# Side-chain swaps in a nanobody against a HAD-IB family hydrolase

The target was a HAD-IB family hydrolase from an Acidimicrobiaceae bacterium. Its site was mostly helical, with exposed nonpolar side chains among charged ones, and extended onto neighbouring loops and a strand. All structures and binding effects described here were predicted, and none were measured.

Target sequence: MHKRKVAVFDFDGTITKRDTFLPFLLSYGSGKIIRSAFKTALQRKEGNFRNTLKANALREIFAGYPIERFLNDGMAYAESLHNKFRKGTLDHIAGHKAQGHILVMVTASLASYTRPIGSLLGFDHVIGVELEAEAEFLTGEIKGNNVRGSEKARLLKEWLGEEQAEIWGYGNSRGDREMLAMADHQVWVS

Starting nanobody (VHH): EVQLVESGGGLVQPGGSLRLSCAASGFSFSFYIMSWVRQAPGKGLEWVADIRPDGSKKYYVDSVKGRFTISRDNAKKSLYLQMNSLRAEDTAVYYCARLLPLGPYRYYISHRGQGTLVTVSS

In silico complex, binder last:
């Protein structure tokens, strides 16, 4: 009878005022980012430079990294971000929550810090970048595909399943274009 | 220093009730998913219940659904477990635990207290 009502939010630049991912990676040392950029330039692949750079950076930092430390790092970073949210976006989140709408975050940032923020803000689901783990250590590899561009839309569609939904979409950049195209109500945050 | 201190355990007859408390300090309590886990004599650790940071969602192992209620008071930095209709198989050391999410439904116990013993016996 009633169609599901779903509000979908990008994170960086939409919920937050600025990018959170690069500052997080830099907190492990700029040398690691520089090495990953160098490695990416040497590997140079047509049409995949950003994905390769991200993948190399994550490998450089997190290959062999203890899972417990990684999760604690994510919680600490999430806590440090609580005063860097856009008030307008928080008002939209609160409005959807008050109406009983399903809240979903879809982000190119790491789930290790975006999922805690989703829990804090009352989100029902967070689709973010996950890292592979083996035993008690990260491998440094992205689990599945990088969550960016059309992959955001694909993962959202997969999560929604076959049932119809009325969708509000909140994004701020070209990387959100495909996802927001799925929405019945688009809000571009600036 | 993260501290979790459980209290409220004891000896109770089957069908009885107990209320467990956990006093938390040394961290931003209202930011974390909190949980009760238990360990029966000679057995491994069993997840019993958890509660989201704002208290909006609560989850229970099937064996305690309808009998146990988890709750939290963020102002007092306290976690509670109301245990009703207690059974002999509920006999265990009960631990307050702080969780880190690994995924949508997977959690890592980052800290737990020393526990409080609950014995359900005639």
């Amino acid at each position: 009878m009633h169609k599901r009502k779903v509000a979908v939010f990008d994170f960086d630049g939409t919920i937050t005022k600025r990018d959170t991912f690069l500052p997080f990676l830099l907190s492990y040392g700029s040398g690691k980012i520089i090495r990953s950029a160098f490695k990416t330039a040497l590997q140079r692949k047509e049409g995949n430079f950003r994905n390769t750079l991200k993948a190399n950076a994550l490998r450089e930092i997190f290959a062999g990294y203890p899972i417990e430390r990684f999760l604690n790092d994510g919680m600490a970073y999430a806590e440090s971000l609580h005063n860097k949210f856009r008030k307008g976006t928080l008002d939209h989140i609160a409005g959807h929550k008050a109406q009983g709408h399903i809240l979903v975050m879809v982000t190119a940032s790491l789930a290790s810090y975006t999922r805690p923020i989703g829990s804090l803000l009352g989100f029902d689901h967070v689709i973010g970048v996950e890292l592979e783990a083996e035993a008690e250590f990260l491998t440094g590899e992205i689990k599945g595909n990088n969550v960016r561009g059309s992959e955001k839309a694909r993962l959202l569609k997969e999560w929604l399943g076959e049932e119809q939904a009325e969708i509000w979409g909140y994004g701020n950049s070209r990387g959100d274009r495909e996802m927001l195209a799925m929405a019945d109500h688009q809000v571009w945050v600036s | 220093e993260v501290q979790l201190v459980e209290s409220g355990g004891g000896l109770v007859q089957p069908g009885g009730s107990l209320r467990l408390s956990c006093a938390a300090s040394g961290f931003s309590f209202s930011f974390y998913i909190m949980s009760w886990v238990r360990q029966a004599p000679g057995k491994g650790l069993e997840w019993v219940a958890d509660i989201r940071p704002d208290g909006s969602k609560k989850y229970y192992v099937d064996s305690v659904k309808g009998r146990f209620t988890i709750s939290r008071d963020n102002a007092k930095k306290s976690l509670y477990l109301q245990m009703n209709s207690l059974r002999a198989e509920d006999t265990a050391v009960y631990y307050c635990a702080r969780l880190l999410p690994l995924g949508p439904y997977r959690y890592y116990i980052s800290h737990r207290g020393q526990g409080t013993l609950v014995t359900v016996s005639s």

In the starting model, the binder's CDR1 lay against a target helix: S28 hydrogen-bonded to E79, Y32 rested on M75, and F31 covered M75, A78, E79 and nearby L120. In CDR2, P53 met target S119 and K57 formed a salt bridge with D124. From CDR3, L100, L102 and Y108 gathered around target L71, with Y108 also hydrogen-bonding to E68, while P101 leaned on R115. Each design made one swap in the template, meaning the best sequence up to that point.

1. R52H replaced a CDR2 arginine that had no stable contact with the target. The design outperformed the starting nanobody in silico and became the template. H52 only grazed target S119, so direct contacts explained little; a compact ring may have been easier to accommodate than a long, charged chain.

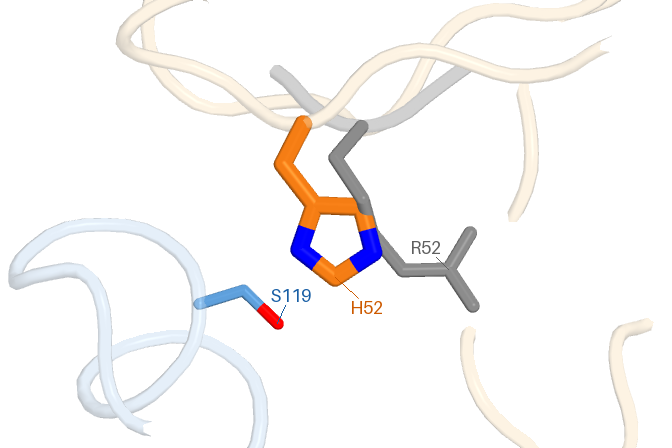
R52H beside target S119, with the old side chain in gray, the new one in orange and the target's residues in blue. Throughout, dashed lines are the polar contacts of just the one model drawn; the text counts only contacts that most of the models share.

2. R98L changed an arginine at the base of CDR3, also without a lasting target contact. Predicted binding was reduced, and R98 was kept. The leucine did not engage the target either, and binder P104 lost its contact with target R115. The arginine may help shape the loop from within the nanobody.

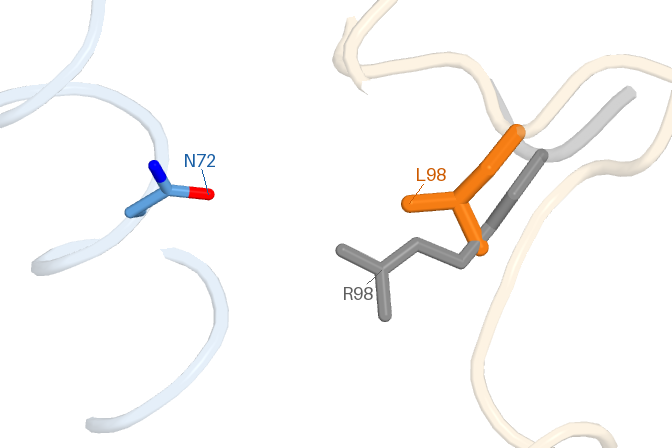
R98L, shown with target N72.

3. F31R put a charge in place of the CDR1 ring that, in this template, lay against target E79, H82 and L120. The design was far inferior by the score and was dropped. R31 formed a salt bridge with E79 but left H82 and L120. Elsewhere, binder Y108 gained contact with target L71, while P104 came off target R115. An ion pair was apparently a poor substitute for the ring's broad packing.

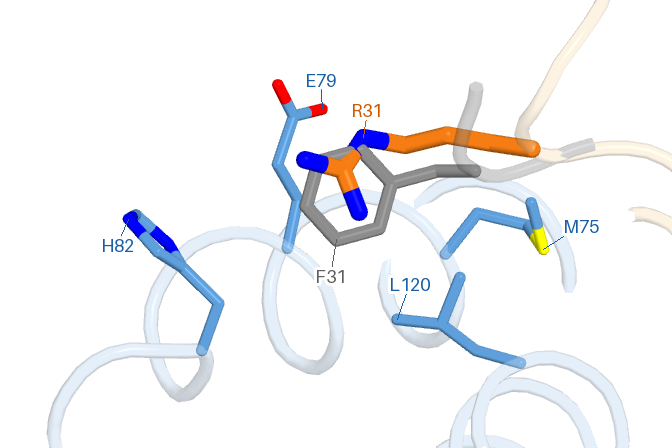
F31R among target M75, E79, H82 and L120.

4. L100F enlarged a CDR3 leucine seated on target L71 and M75. It underperformed the template by a wide margin in silico, so leucine stayed. The phenylalanine kept both partners and reached N72 as well, but binder P104 lost target H125. The larger ring probably crowded the helix and displaced another part of the loop.

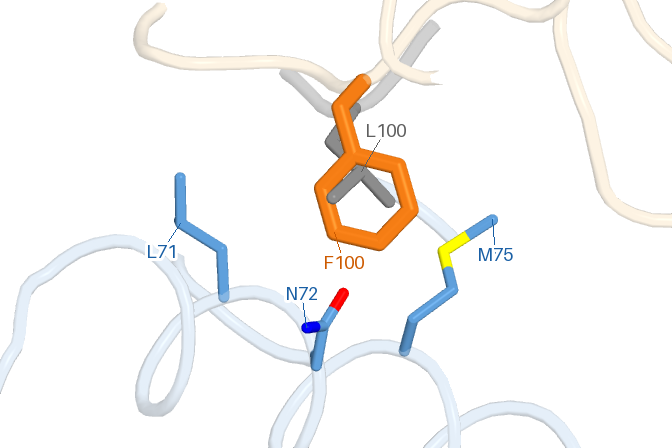
L100F with target L71, N72 and M75.

5. S30N altered a CDR1 serine that only brushed target L120. Predicted binding was essentially unchanged, and the template stood. The asparagine remained just as peripheral, which likely explained the result. A new hydrogen bond from binder K57 to the backbone of target G122 brought no evident benefit.

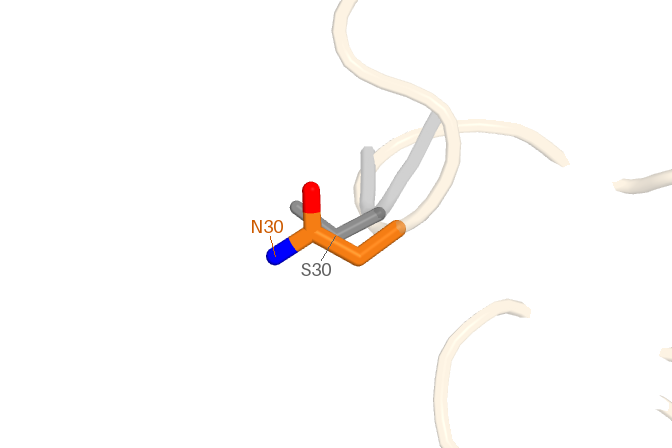
S30N, with no target residue near enough to be drawn.

6. S28V removed the CDR1 hydroxyl that hydrogen-bonded to target E79. The swap was expected to reduce affinity and was not kept. Valine made no consistent target contact, although binder Y32 picked up a hydrogen bond to E79. Either the lost serine bond or a branched, nonpolar group at this polar edge could have been responsible.

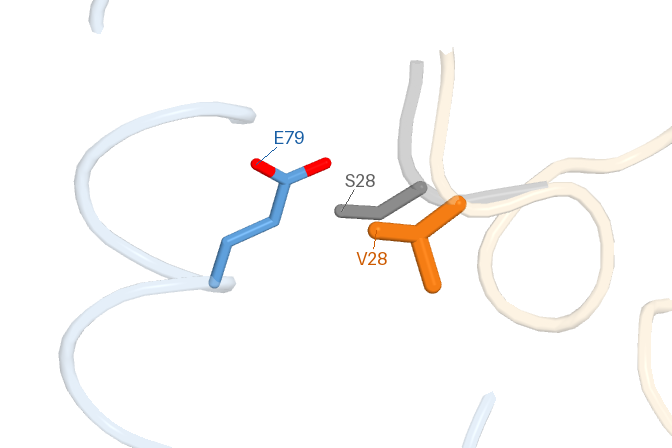
S28V near target E79.

7. S28G took away the same serine's side chain altogether, and with it the hydroxyl facing target E79. This design was about level with the template by the score, and S28 was retained. Glycine made only marginal contact with E79. The hydrogen bond therefore seemed dispensable, and valine's penalty more likely came from its shape or nonpolar bulk.

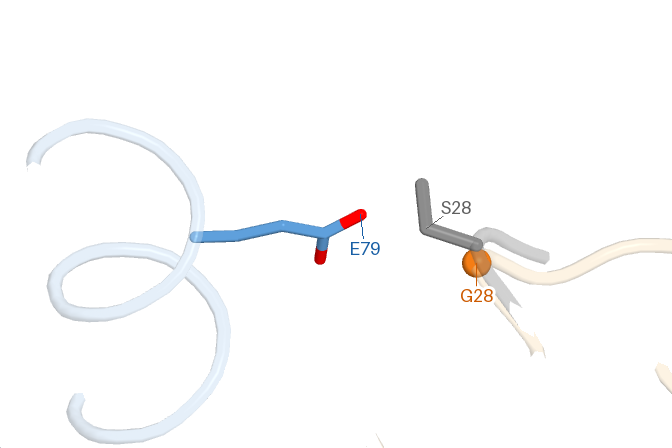
S28G near target E79.

8. P101F exchanged a CDR3 proline that rested on target R115 and P116. Predicted binding was improved, and the swap joined R52H in the template. F101 kept both contacts and extended to target S119; binder H52 gained a hydrogen bond to that serine, while binder I33 lost contact with it. The ring plausibly covered this helix more fully, though removing proline's backbone restraint may also have helped.

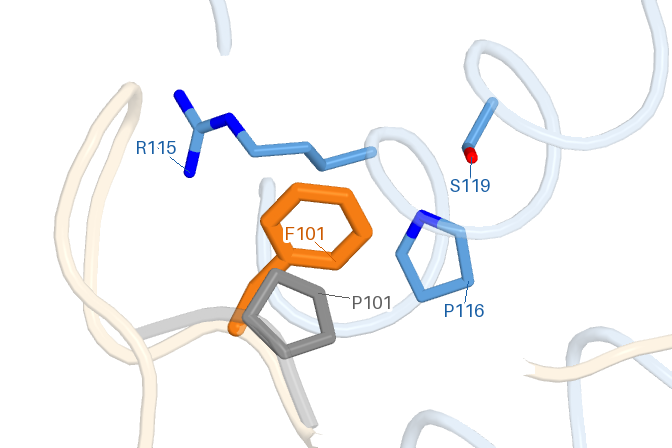
P101F against target R115, P116 and S119.

9. S30K placed a long, positive side chain where serine skimmed target L120. The design performed much like the template in silico and was not carried forward. Lysine came no closer to engaging L120 than serine or asparagine had, suggesting that position 30 lay outside the working interface.

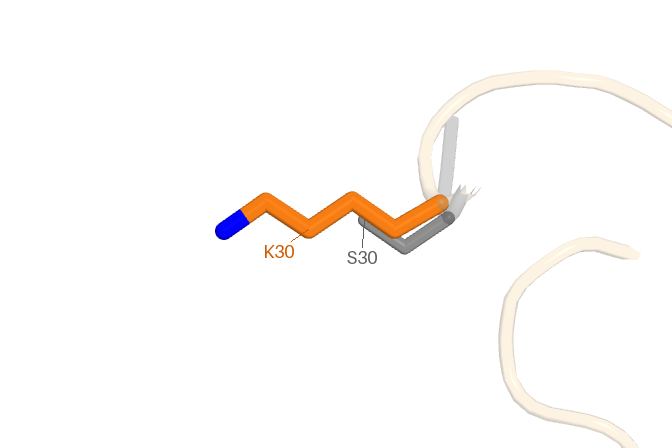
S30K, with no target residue close enough to show.

10. Y108L replaced the CDR3 tyrosine that lay against target E68 and hydrogen-bonded to it. The result was superior by the score and became the new template. Leucine still touched E68, without the hydrogen bond. The contacts did not account for the gain, though a smaller side chain may have fitted more comfortably, and solvent-exposed hydrogen bonds are often worth little.

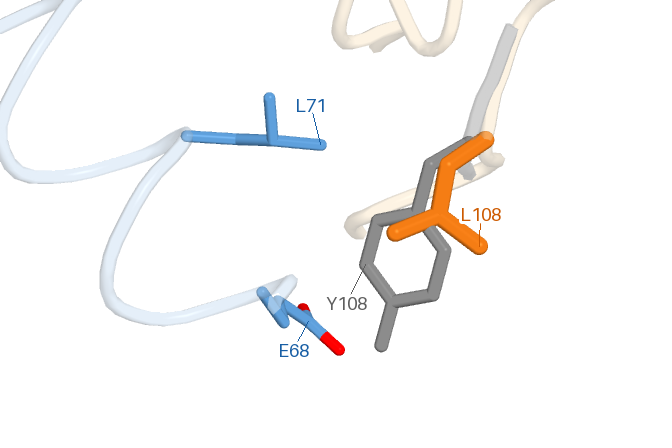
Y108L with target E68 and L71.

11. L102F introduced a ring at a CDR3 leucine whose only partner was target L71. Predicted binding was about the same, so L102 remained. F102 spread across target I67, F70, L71, A133 and L138, and binder L108 now reached L71 too. The cost of fitting the ring may have offset the added packing; a wider footprint alone was no guide to the outcome.

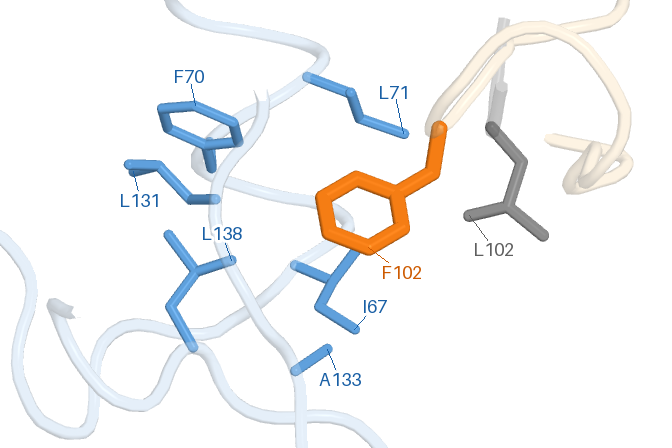
L102F among target I67, F70, L71, L131, A133 and L138.

12. P104D put an acid in place of the CDR3 proline that sat against target R115 and H125. It was expected to reduce affinity sharply, and proline was kept. D104 formed a salt bridge with target K143 but gave up both former partners. The H52 hydrogen bond to target S119 also disappeared, as did the packing of K57 on target G122 and of F101 on target P116. Such scattered losses suggested that the binder had shifted once the proline no longer braced its loop.

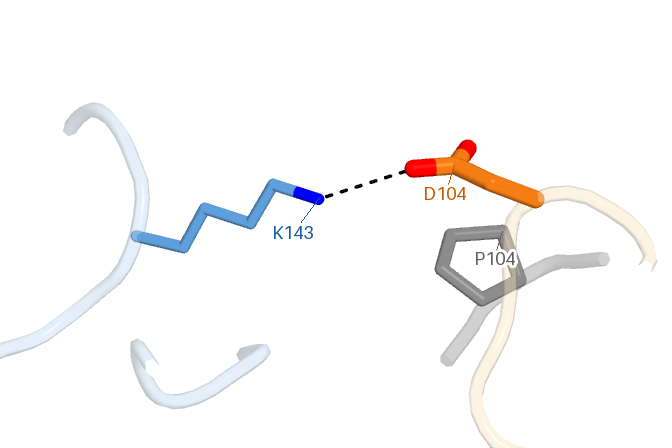
P104D with target K143, the old binder superimposed on the new pose.

13. K57R swapped the CDR2 lysine that lay along target G122 and D124, hydrogen-bonding to the backbone of the first and forming a salt bridge with the second. The design was neither clearly superior nor inferior by the score, and lysine stayed. Arginine still rested on D124 but bonded to the backbones of F123 and D124 instead. One set of polar contacts seemed to compensate for the other.

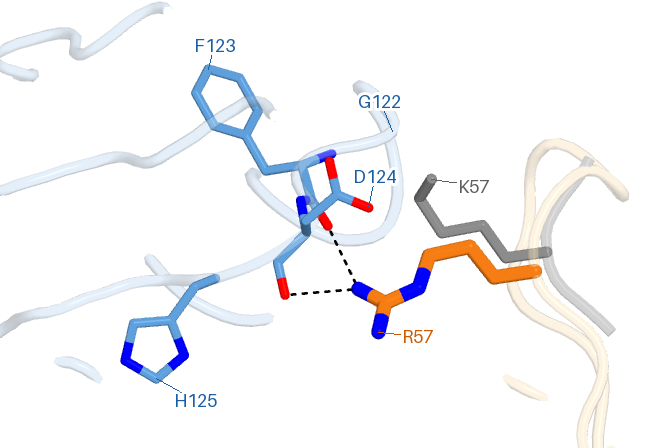
K57R beside target G122, F123, D124 and H125.

14. H52L substituted a nonpolar side chain for the histidine that by now hydrogen-bonded to target S119. Predicted binding was greatly reduced, leaving H52 in the template. Leucine scarcely reached S119, and binder P53 and K57 lost their packing on target L120 and G122, respectively. Taken with the original arginine, this suggested that a compact, polar residue seated CDR2 best.

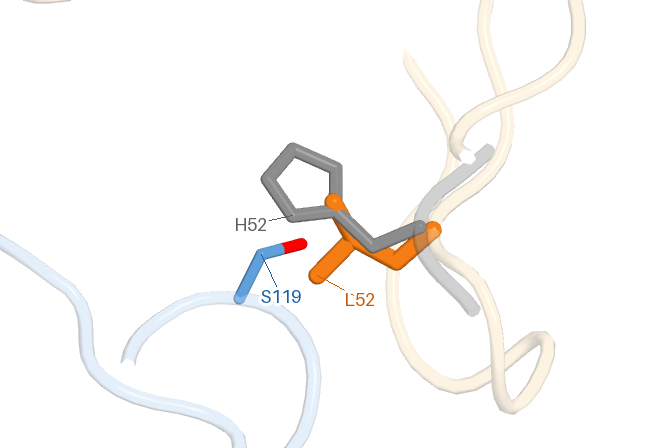
H52L beside target S119.

15. L108E introduced a carboxylate where leucine touched target E68. The design underperformed severely in silico and was discarded. Its modelled pose was too uncertain for contacts to be assigned. Repulsion between the new glutamate and E68 was a plausible cause, but the structure could not confirm it.

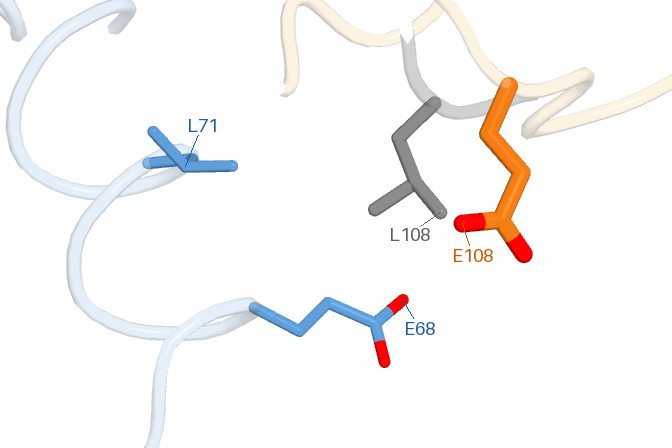
L108E with target E68 and L71.

The best design overall was design 10, carrying R52H/P101F/Y108L. It far outperformed the starting nanobody in silico, and its interface was predicted with confidence.

Final sequence: EVQLVESGGGLVQPGGSLRLSCAASGFSFSFYIMSWVRQAPGKGLEWVADIHPDGSKKYYVDSVKGRFTISRDNAKKSLYLQMNSLRAEDTAVYYCARLLFLGPYRYLISHRGQGTLVTVSS

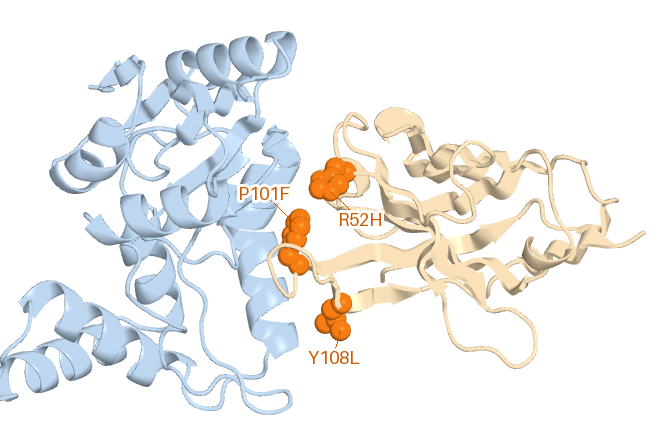
The whole final complex, with the target in pale blue, the binder in pale orange and the side chains that differ from the start as orange spheres.

Against this target, the predictions favored well-fitted nonpolar packing on the helices. That meant an aromatic ring at binder position 31 over target E79 and L120, leucine rather than phenylalanine at 100 over L71 and M75, and phenylalanine at 101 across R115, P116 and S119. They also favored proline at 104 against target R115 and H125, and leucine over tyrosine at 108 beside E68. In CDR2 the preference was polar, with histidine at 52 facing target S119 and either lysine or arginine at 57 along the G122–D124 loop.

Binder position 30 tolerated both polar replacements, 28 accepted serine or glycine, and 102 accepted leucine or phenylalanine. The predictions argued against valine at 28, leucine at 52 or 98, and an acid at 108. They also strongly disfavored trading the packed side chains at 31 and 104 for charged ones, even though each trade produced a salt bridge in the model.